The starting design is a nanobody that sits against a BlaI/MecI/CopY family transcriptional regulator from Vagococcus, with all three CDR loops touching it.

Target: MKLSNSELNIMDVLWDHGAMTAGDIARILAEKIGWNRNTTYTVIKKAMAKGAVERSNPNFLCTPLVTRDQVADERTQALVHDMYDGSYDRFLAALAKNENLTAKSVKQLLNFIEENK

Starting nanobody: QVQLQESGGGLVQAGGSLRLSCAASGRTSRLYAMGWFRQAPGKEREFVAAILIDVPYTKYVDSVKGRFTISRDNSKNTVYLEMNSLKPEDTAVYYCGAIKRPLRYGDEEEAYDYWGQGTQVTVSS

The predicted pose of the binder on its target:
Amino acid sequence: MKLSNSELNIMDVLWDHGAMTAGDIARILAEKIGWNRNTTYTVIKKAMAKGAVERSNPNFLCTPLVTRDQVADERTQALVHDMYDGSYDRFLAALAKNENLTAKSVKQLLNFIEENK
Amino acid sequence: QVQLQESGGGLVQAGGSLRLSCAASGRTSRLYAMGWFRQAPGKEREFVAAILIDVPYTKYVDSVKGRFTISRDNSKNTVYLEMNSLKPEDTAVYYCGAIKRPLRYGDEEEAYDYWGQGTQVTVSS
């Protein structure tokens, strides 16, 4: 099960600010991306249905149930599966051709892999 | 791949306390959640409590709220269930479970990928 881009807008608010009421999320997203309150509440309910958010009474406090890293990891695995036949070697080769990568970024990745083996 | 071992069960008088432990071993990196279920004789396994590993969130079945507390030890992949004010109806085999992937409900038995073998809790009158 995947989070939609709309649901990620909800999650970004919660990840950036911590748990907050549905009303506060709606106020932030009205300013940031122009959503009305009904849109925000509908998308919160969709995120709840996927197990990404818990809304508790009486304040309608929304608590994120997944971290940004967990969602990023799931989406990366899906990308590698869908576009690279499950091959991380092919994925890394594609990244190596990307002219926006710096030698510093590549060295940081290699150091991280070595330290977390 | 993940092995779960419960401990801490036993016989206790009504009103007493016990602390259950569940130690996870094997490929335990990035577990999403751990939880406790219980099964009394002749009944189906029921949800008791769950805790998310990487976010501060817990959930309890209503019958244990205020009496039971689920917690974890960040350094040891160990989850605890503190059981206070125990009642005879809490008598059951308590099972620890673990969920590997996110976007699962911790109070649903079907969400759990791994289970322990259970520890008996008996509460006498």

Residues are numbered sequentially along each chain, not by an antibody scheme. The nanobody's CDR1 and CDR2 gather around the target's loop residue L65, while CDR3 reaches from the helix bearing Q70 and E74 across to G51. All structures here, and all effects judged from their interfaces, are computed rather than measured. In each round, the substitutions are made in the nanobody, on the running best.

What does L103I do in CDR3, where the leucine rests against the target's L3, A52 and V66? The predicted effect is strongly negative, and the variant has no reliable placement on the target. Isoleucine branches closer to the backbone, which may suit this loop poorly.

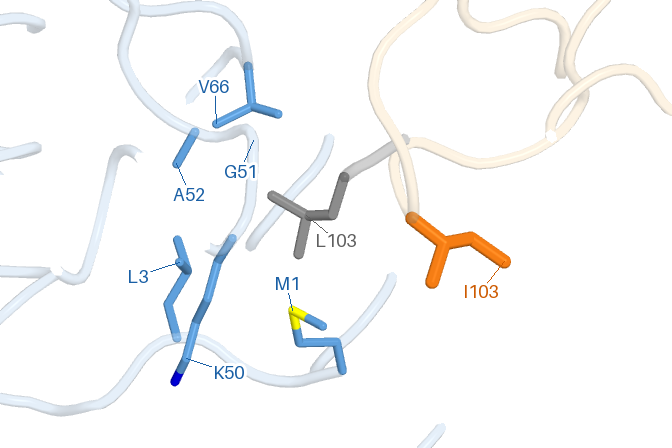
L103I, overlaid on the earlier pose near the target's L3, A52 and V66, with the old side chain gray, the new one orange and the target blue. The close-ups each come from a single predicted structure, whose polar contacts are dashed; the text counts only contacts that most of the models share.

How do Y32L and Y105M fare together? Y32, in CDR1, hydrogen-bonds to the target's L65 backbone and lies against V66 and Q70; Y105, in CDR3, bonds to the backbone of M48 and A49 and touches G51. The pair scores far below the start, with no dependable pose. Neither new side chain has a hydroxyl, but the blame cannot be divided.

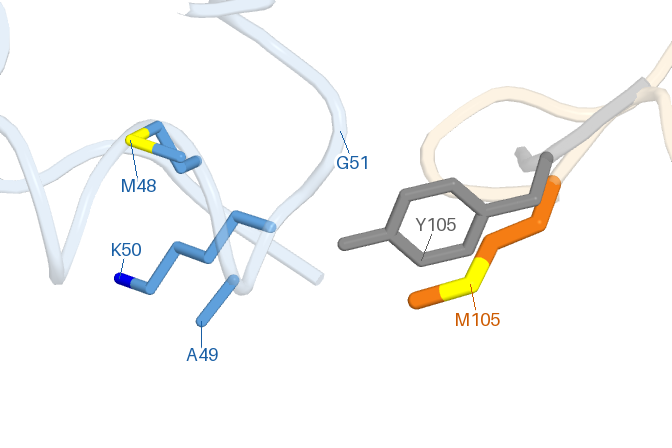
Y105M, overlaid on the earlier pose beside the target's M48, A49 and G51.

What about P102I with L103G? In CDR3, the proline touches the target's Q70 and E74, and the leucine L3, A52 and V66. This variant scores above the start and becomes the running best. I102 keeps the proline's partners and adds M1, V66 and V71, while G103 only grazes the surface. Isoleucine plausibly covers a greasy patch, with glycine giving it room, though neither is tested alone.

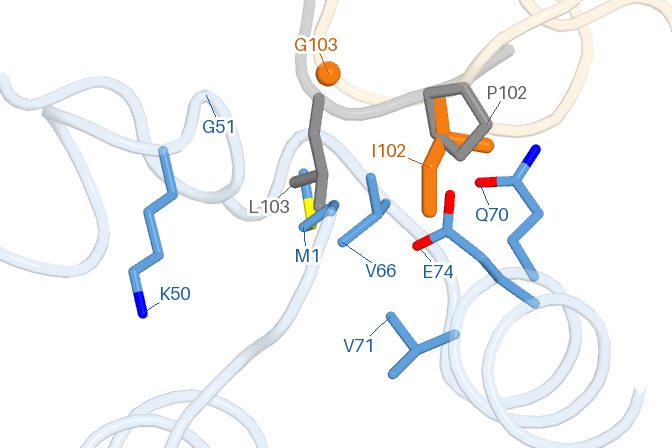
P102I and L103G near the target's M1, V66, Q70, V71 and E74.

Does G106V matter, at a CDR3 position with no lasting target contact? The predicted effect is neutral, and the glycine stays. Valine finds no partner either, so its extra surface seems to go unused, and the nanobody's Y32 loses touch with the target's V66.

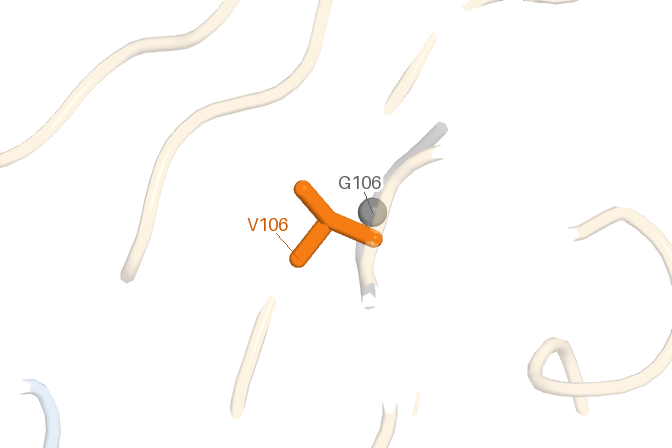
G106V, with no target residue close enough to draw.

What happens with L52R and Y57I in CDR2? Both old residues lean on the target's L65, and Y57 also lies against E54 and hydrogen-bonds to it. The variant falls far below the running best and cannot be placed with confidence. A charge beside the greasy L65 could be responsible, as could losing the tyrosine's ring and hydroxyl.

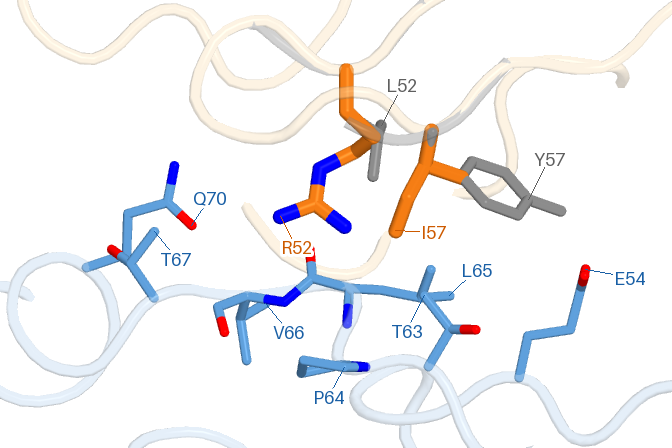
L52R and Y57I, overlaid on the earlier pose near the target's E54 and L65.

And V55L, where the CDR2 valine touches the target's L65 and V66? The predicted effect is positive, and L55 is carried forward. Leucine keeps those contacts and reaches T67 too, so its extra length probably lets it cover more of the loop while staying nonpolar.

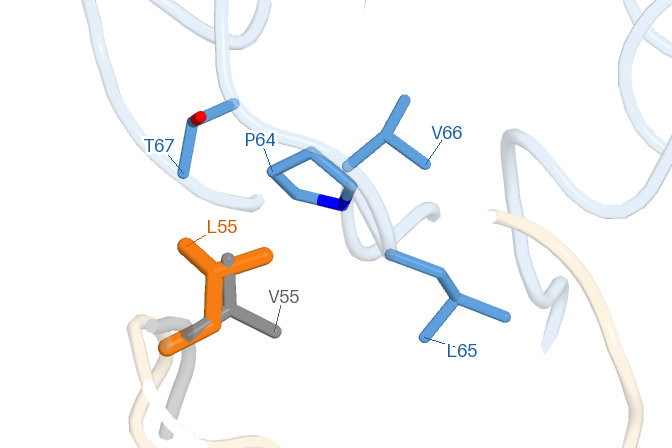
V55L beside the target's L65, V66 and T67.

Where do R30L and D54L lead? R30, in CDR1, brushes the target's D73 and Q77, and D54, in CDR2, hydrogen-bonds to Q70. Together they score far below the running best, with no trustworthy pose. Leucines offer nothing to these polar partners, which may explain it, though either change could dominate.

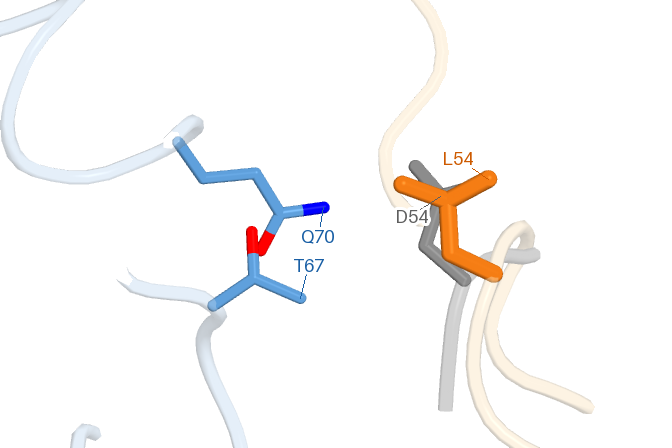
D54L, overlaid on the earlier pose near the target's T67 and Q70.

How does Y32H compare with the tyrosine, which bonds to the target's L65 backbone and rests on V66? The predicted effect is sharply negative. Histidine only skims L65, V66 and Q70, and the nanobody's D54 loses its bond to Q70. The shorter side chain probably cannot reach the backbone as tyrosine's hydroxyl does.

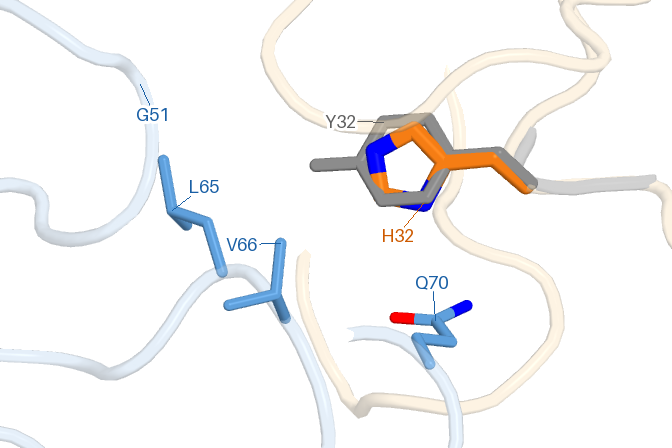
Y32H near the target's L65, V66 and Q70.

What comes of L55F, given that the leucine lies along the target's L65, V66 and T67? It scores far below the running best, and its placement is uncertain. Phenylalanine is also hydrophobic, so the trouble is more likely its broad, rigid ring.

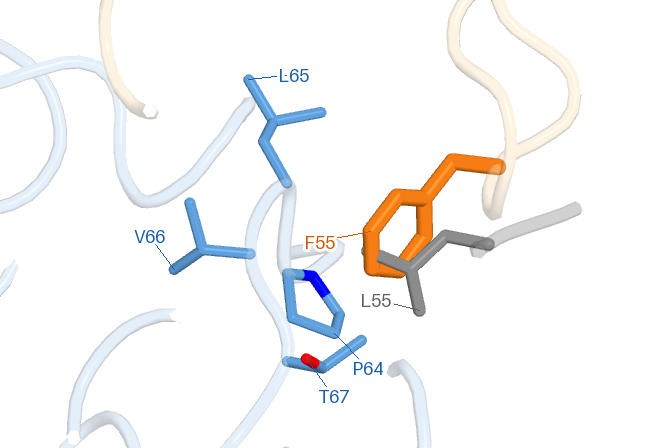
L55F beside the target's P64, L65, V66 and T67.

And if L55Y replaces that same leucine on L65, V66 and T67? The predicted effect is heavily negative, again without a reliable pose. Adding a hydroxyl does not rescue the ring, which supports the idea of a size or shape limit.

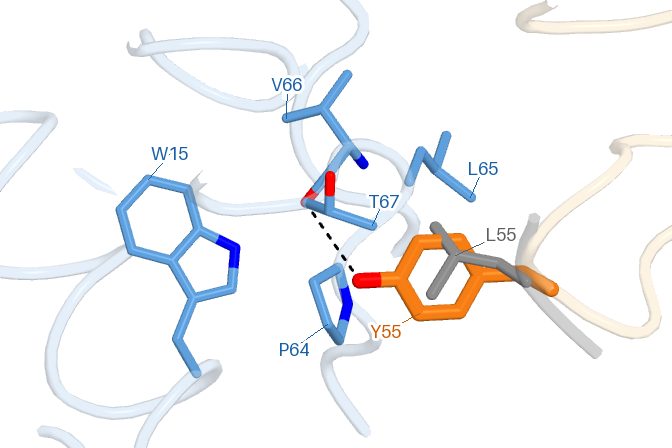
L55Y near the target's W15, L65, V66 and T67.

What does Y32S make of the tyrosine's place against the target's L65 backbone and V66? It lands far below the running best. Serine merely grazes Q70. Elsewhere in the nanobody, D54 loses its bond to Q70, and Y105 gives up its bond to M48 and touches L65. A hydroxyl on so short a side chain seems unable to do tyrosine's job.

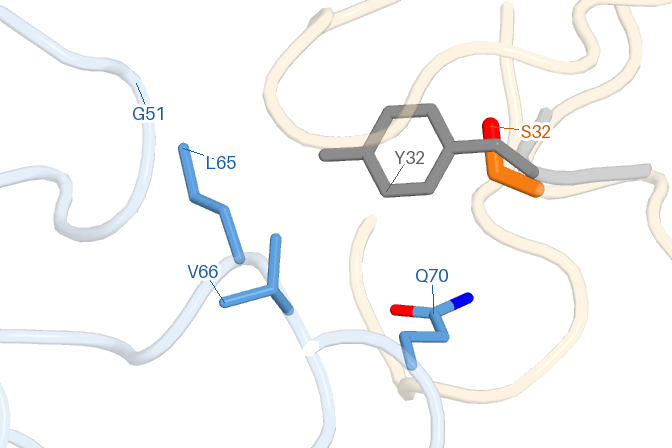
Y32S near the target's L65, V66 and Q70.

How does the design take R30Y with L55Q? R30 lightly touches the target's D73 and Q77, while L55 covers L65, V66 and T67. The predicted effect is strongly negative, and no convincing pose emerges. Glutamine puts a polar amide on a greasy contact, and tyrosine removes a positive charge near D73; either might be costly.

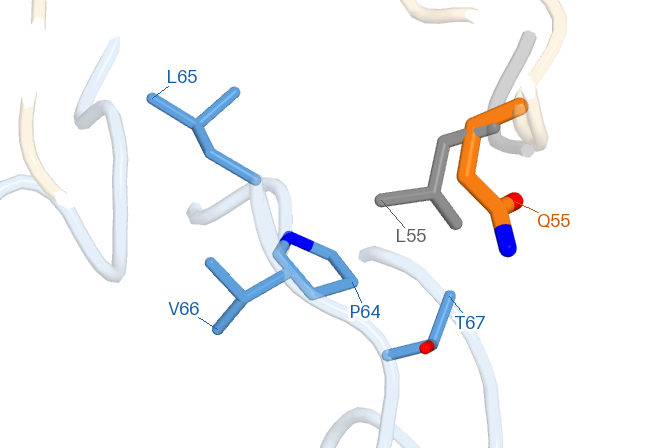
L55Q, overlaid on the earlier pose beside the target's L65, V66 and T67.

What of Y32N with Y105M? Y32 bonds to the target's L65 backbone and touches V66, and Y105 bonds to the M48 backbone. This pair scores far below the running best. N32 hydrogen-bonds to Q70 instead, and M105 settles against L65, but these contacts apparently cannot replace the old ones. The result fits the earlier losses at position 32, although methionine may contribute.

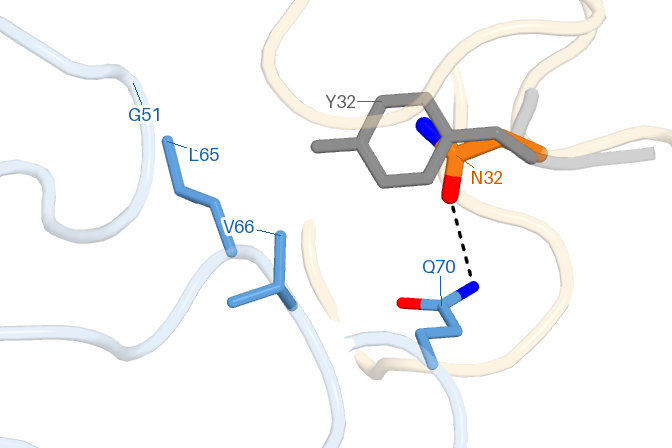
Y32N near the target's L65, V66 and Q70.

What is the effect of D54Y alone, where the aspartate hydrogen-bonds to the target's Q70? It is predicted to be strongly negative, leaving the pose in doubt. Like leucine before it, tyrosine is bulkier and uncharged, and may disturb both that bond and the shape of CDR2.

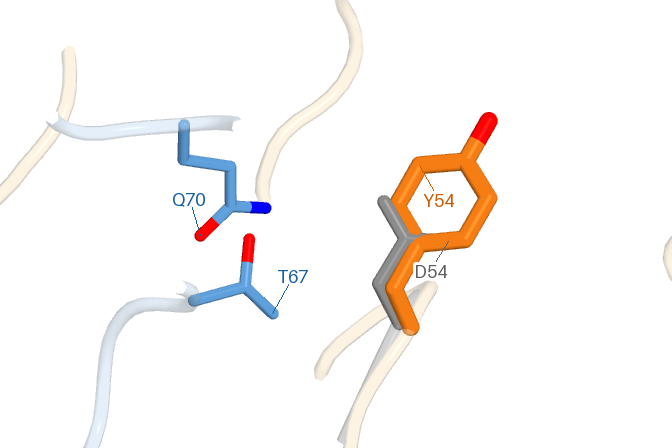
D54Y, overlaid on the earlier pose near the target's T67 and Q70.

How do R104A and Y105R play out in CDR3? R104 has no persistent target contact, and Y105 bonds to the target's M48 backbone. The variant scores above the running best and takes its place, with both substitutions. Neither new residue touches the target consistently, so the contacts do not explain the gain. The bond to M48 does appear dispensable, at least in this pairing.

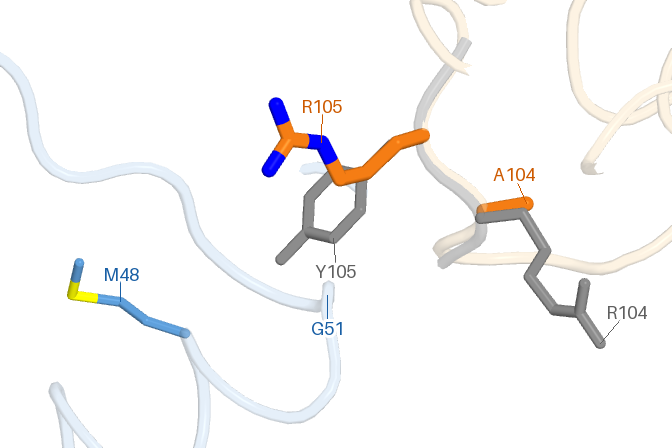
R104A and Y105R near the target's M48 and G51.

What follows from L52P with D54G? L52 rests on the target's L65, and D54 by now only brushes T67 and Q70. The predicted effect is severely negative, with no dependable placement. Proline restricts a backbone and glycine loosens it, so the pair may reshape CDR2 as well as weaken its contact with L65.

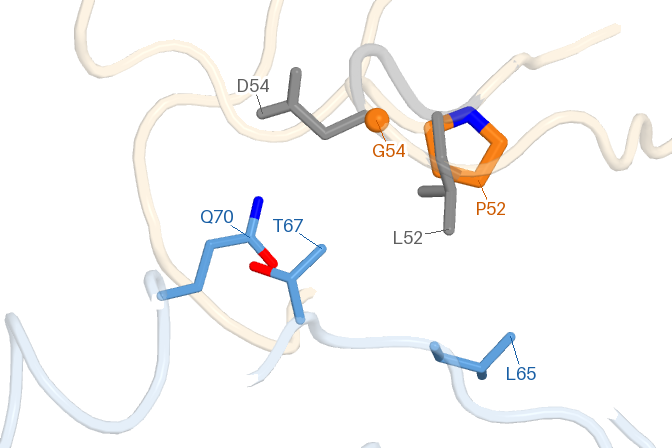
L52P and D54G, overlaid on the earlier pose near the target's L65, T67 and Q70.

How about I102Y with G103R? I102 nestles among the target's M1, V66, Q70, V71 and E74, and G103 skims M1, G51 and V66. The pair comes in far below the running best. Yet Y102 keeps much the same neighbors and hydrogen-bonds to E74, R103 grazes M1, and the nanobody's R101 gains a bond to Q77. These contacts do not account for the drop, though crowding by larger side chains is a possibility.

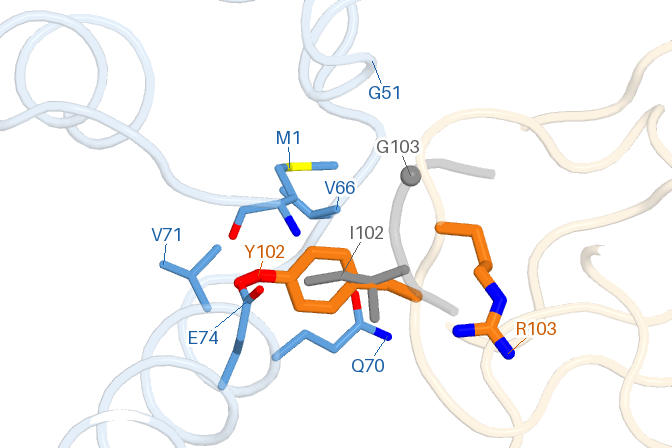
I102Y and G103R near the target's M1, V66, Q70, V71 and E74.

The best design overall carries V55L, P102I, L103G, R104A and Y105R. It scores far above the start, and its predicted interface is moderately confident.

Final nanobody: QVQLQESGGGLVQAGGSLRLSCAASGRTSRLYAMGWFRQAPGKEREFVAAILIDLPYTKYVDSVKGRFTISRDNSKNTVYLEMNSLKPEDTAVYYCGAIKRIGARGDEEEAYDYWGQGTQVTVSS

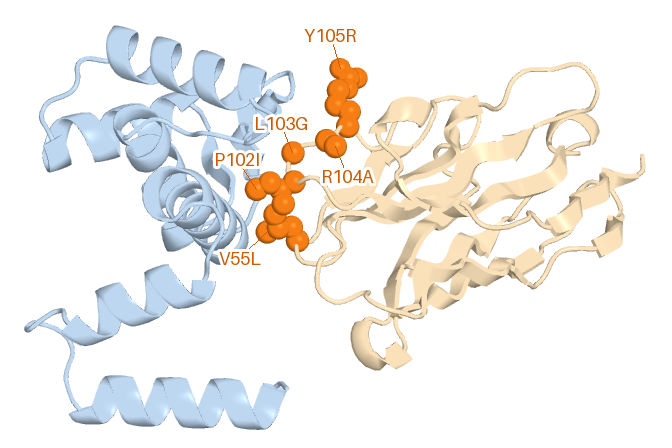
The whole final complex, with the target pale blue, the nanobody pale orange and the side chains that differ from the start as orange spheres.

For this target, the predictions favor nonpolar cover over the loop from L65 to T67, with well-placed hydrogen bonds around it. On the nanobody, that means tyrosine at 32 to reach the target's L65 backbone, and leucine at 55, which does better than valine or an aromatic ring. Isoleucine at 102, paired with glycine at 103, covers the patch around the target's M1, V66 and V71.

They also favor keeping the nanobody's L52 against L65, Y57 bonded to E54, and R30, which ends in a salt bridge with D73, although these are only ever changed in pairs. Aspartate remains the best residue tried at 54, even as its contact fades. Positions 104 to 106 seem to need no direct contact. The changes to avoid, by these predictions, are shorter side chains at 32, aromatic rings at 54 or 55, isoleucine at 103 next to the original proline, and bulky residues at 102 and 103 together.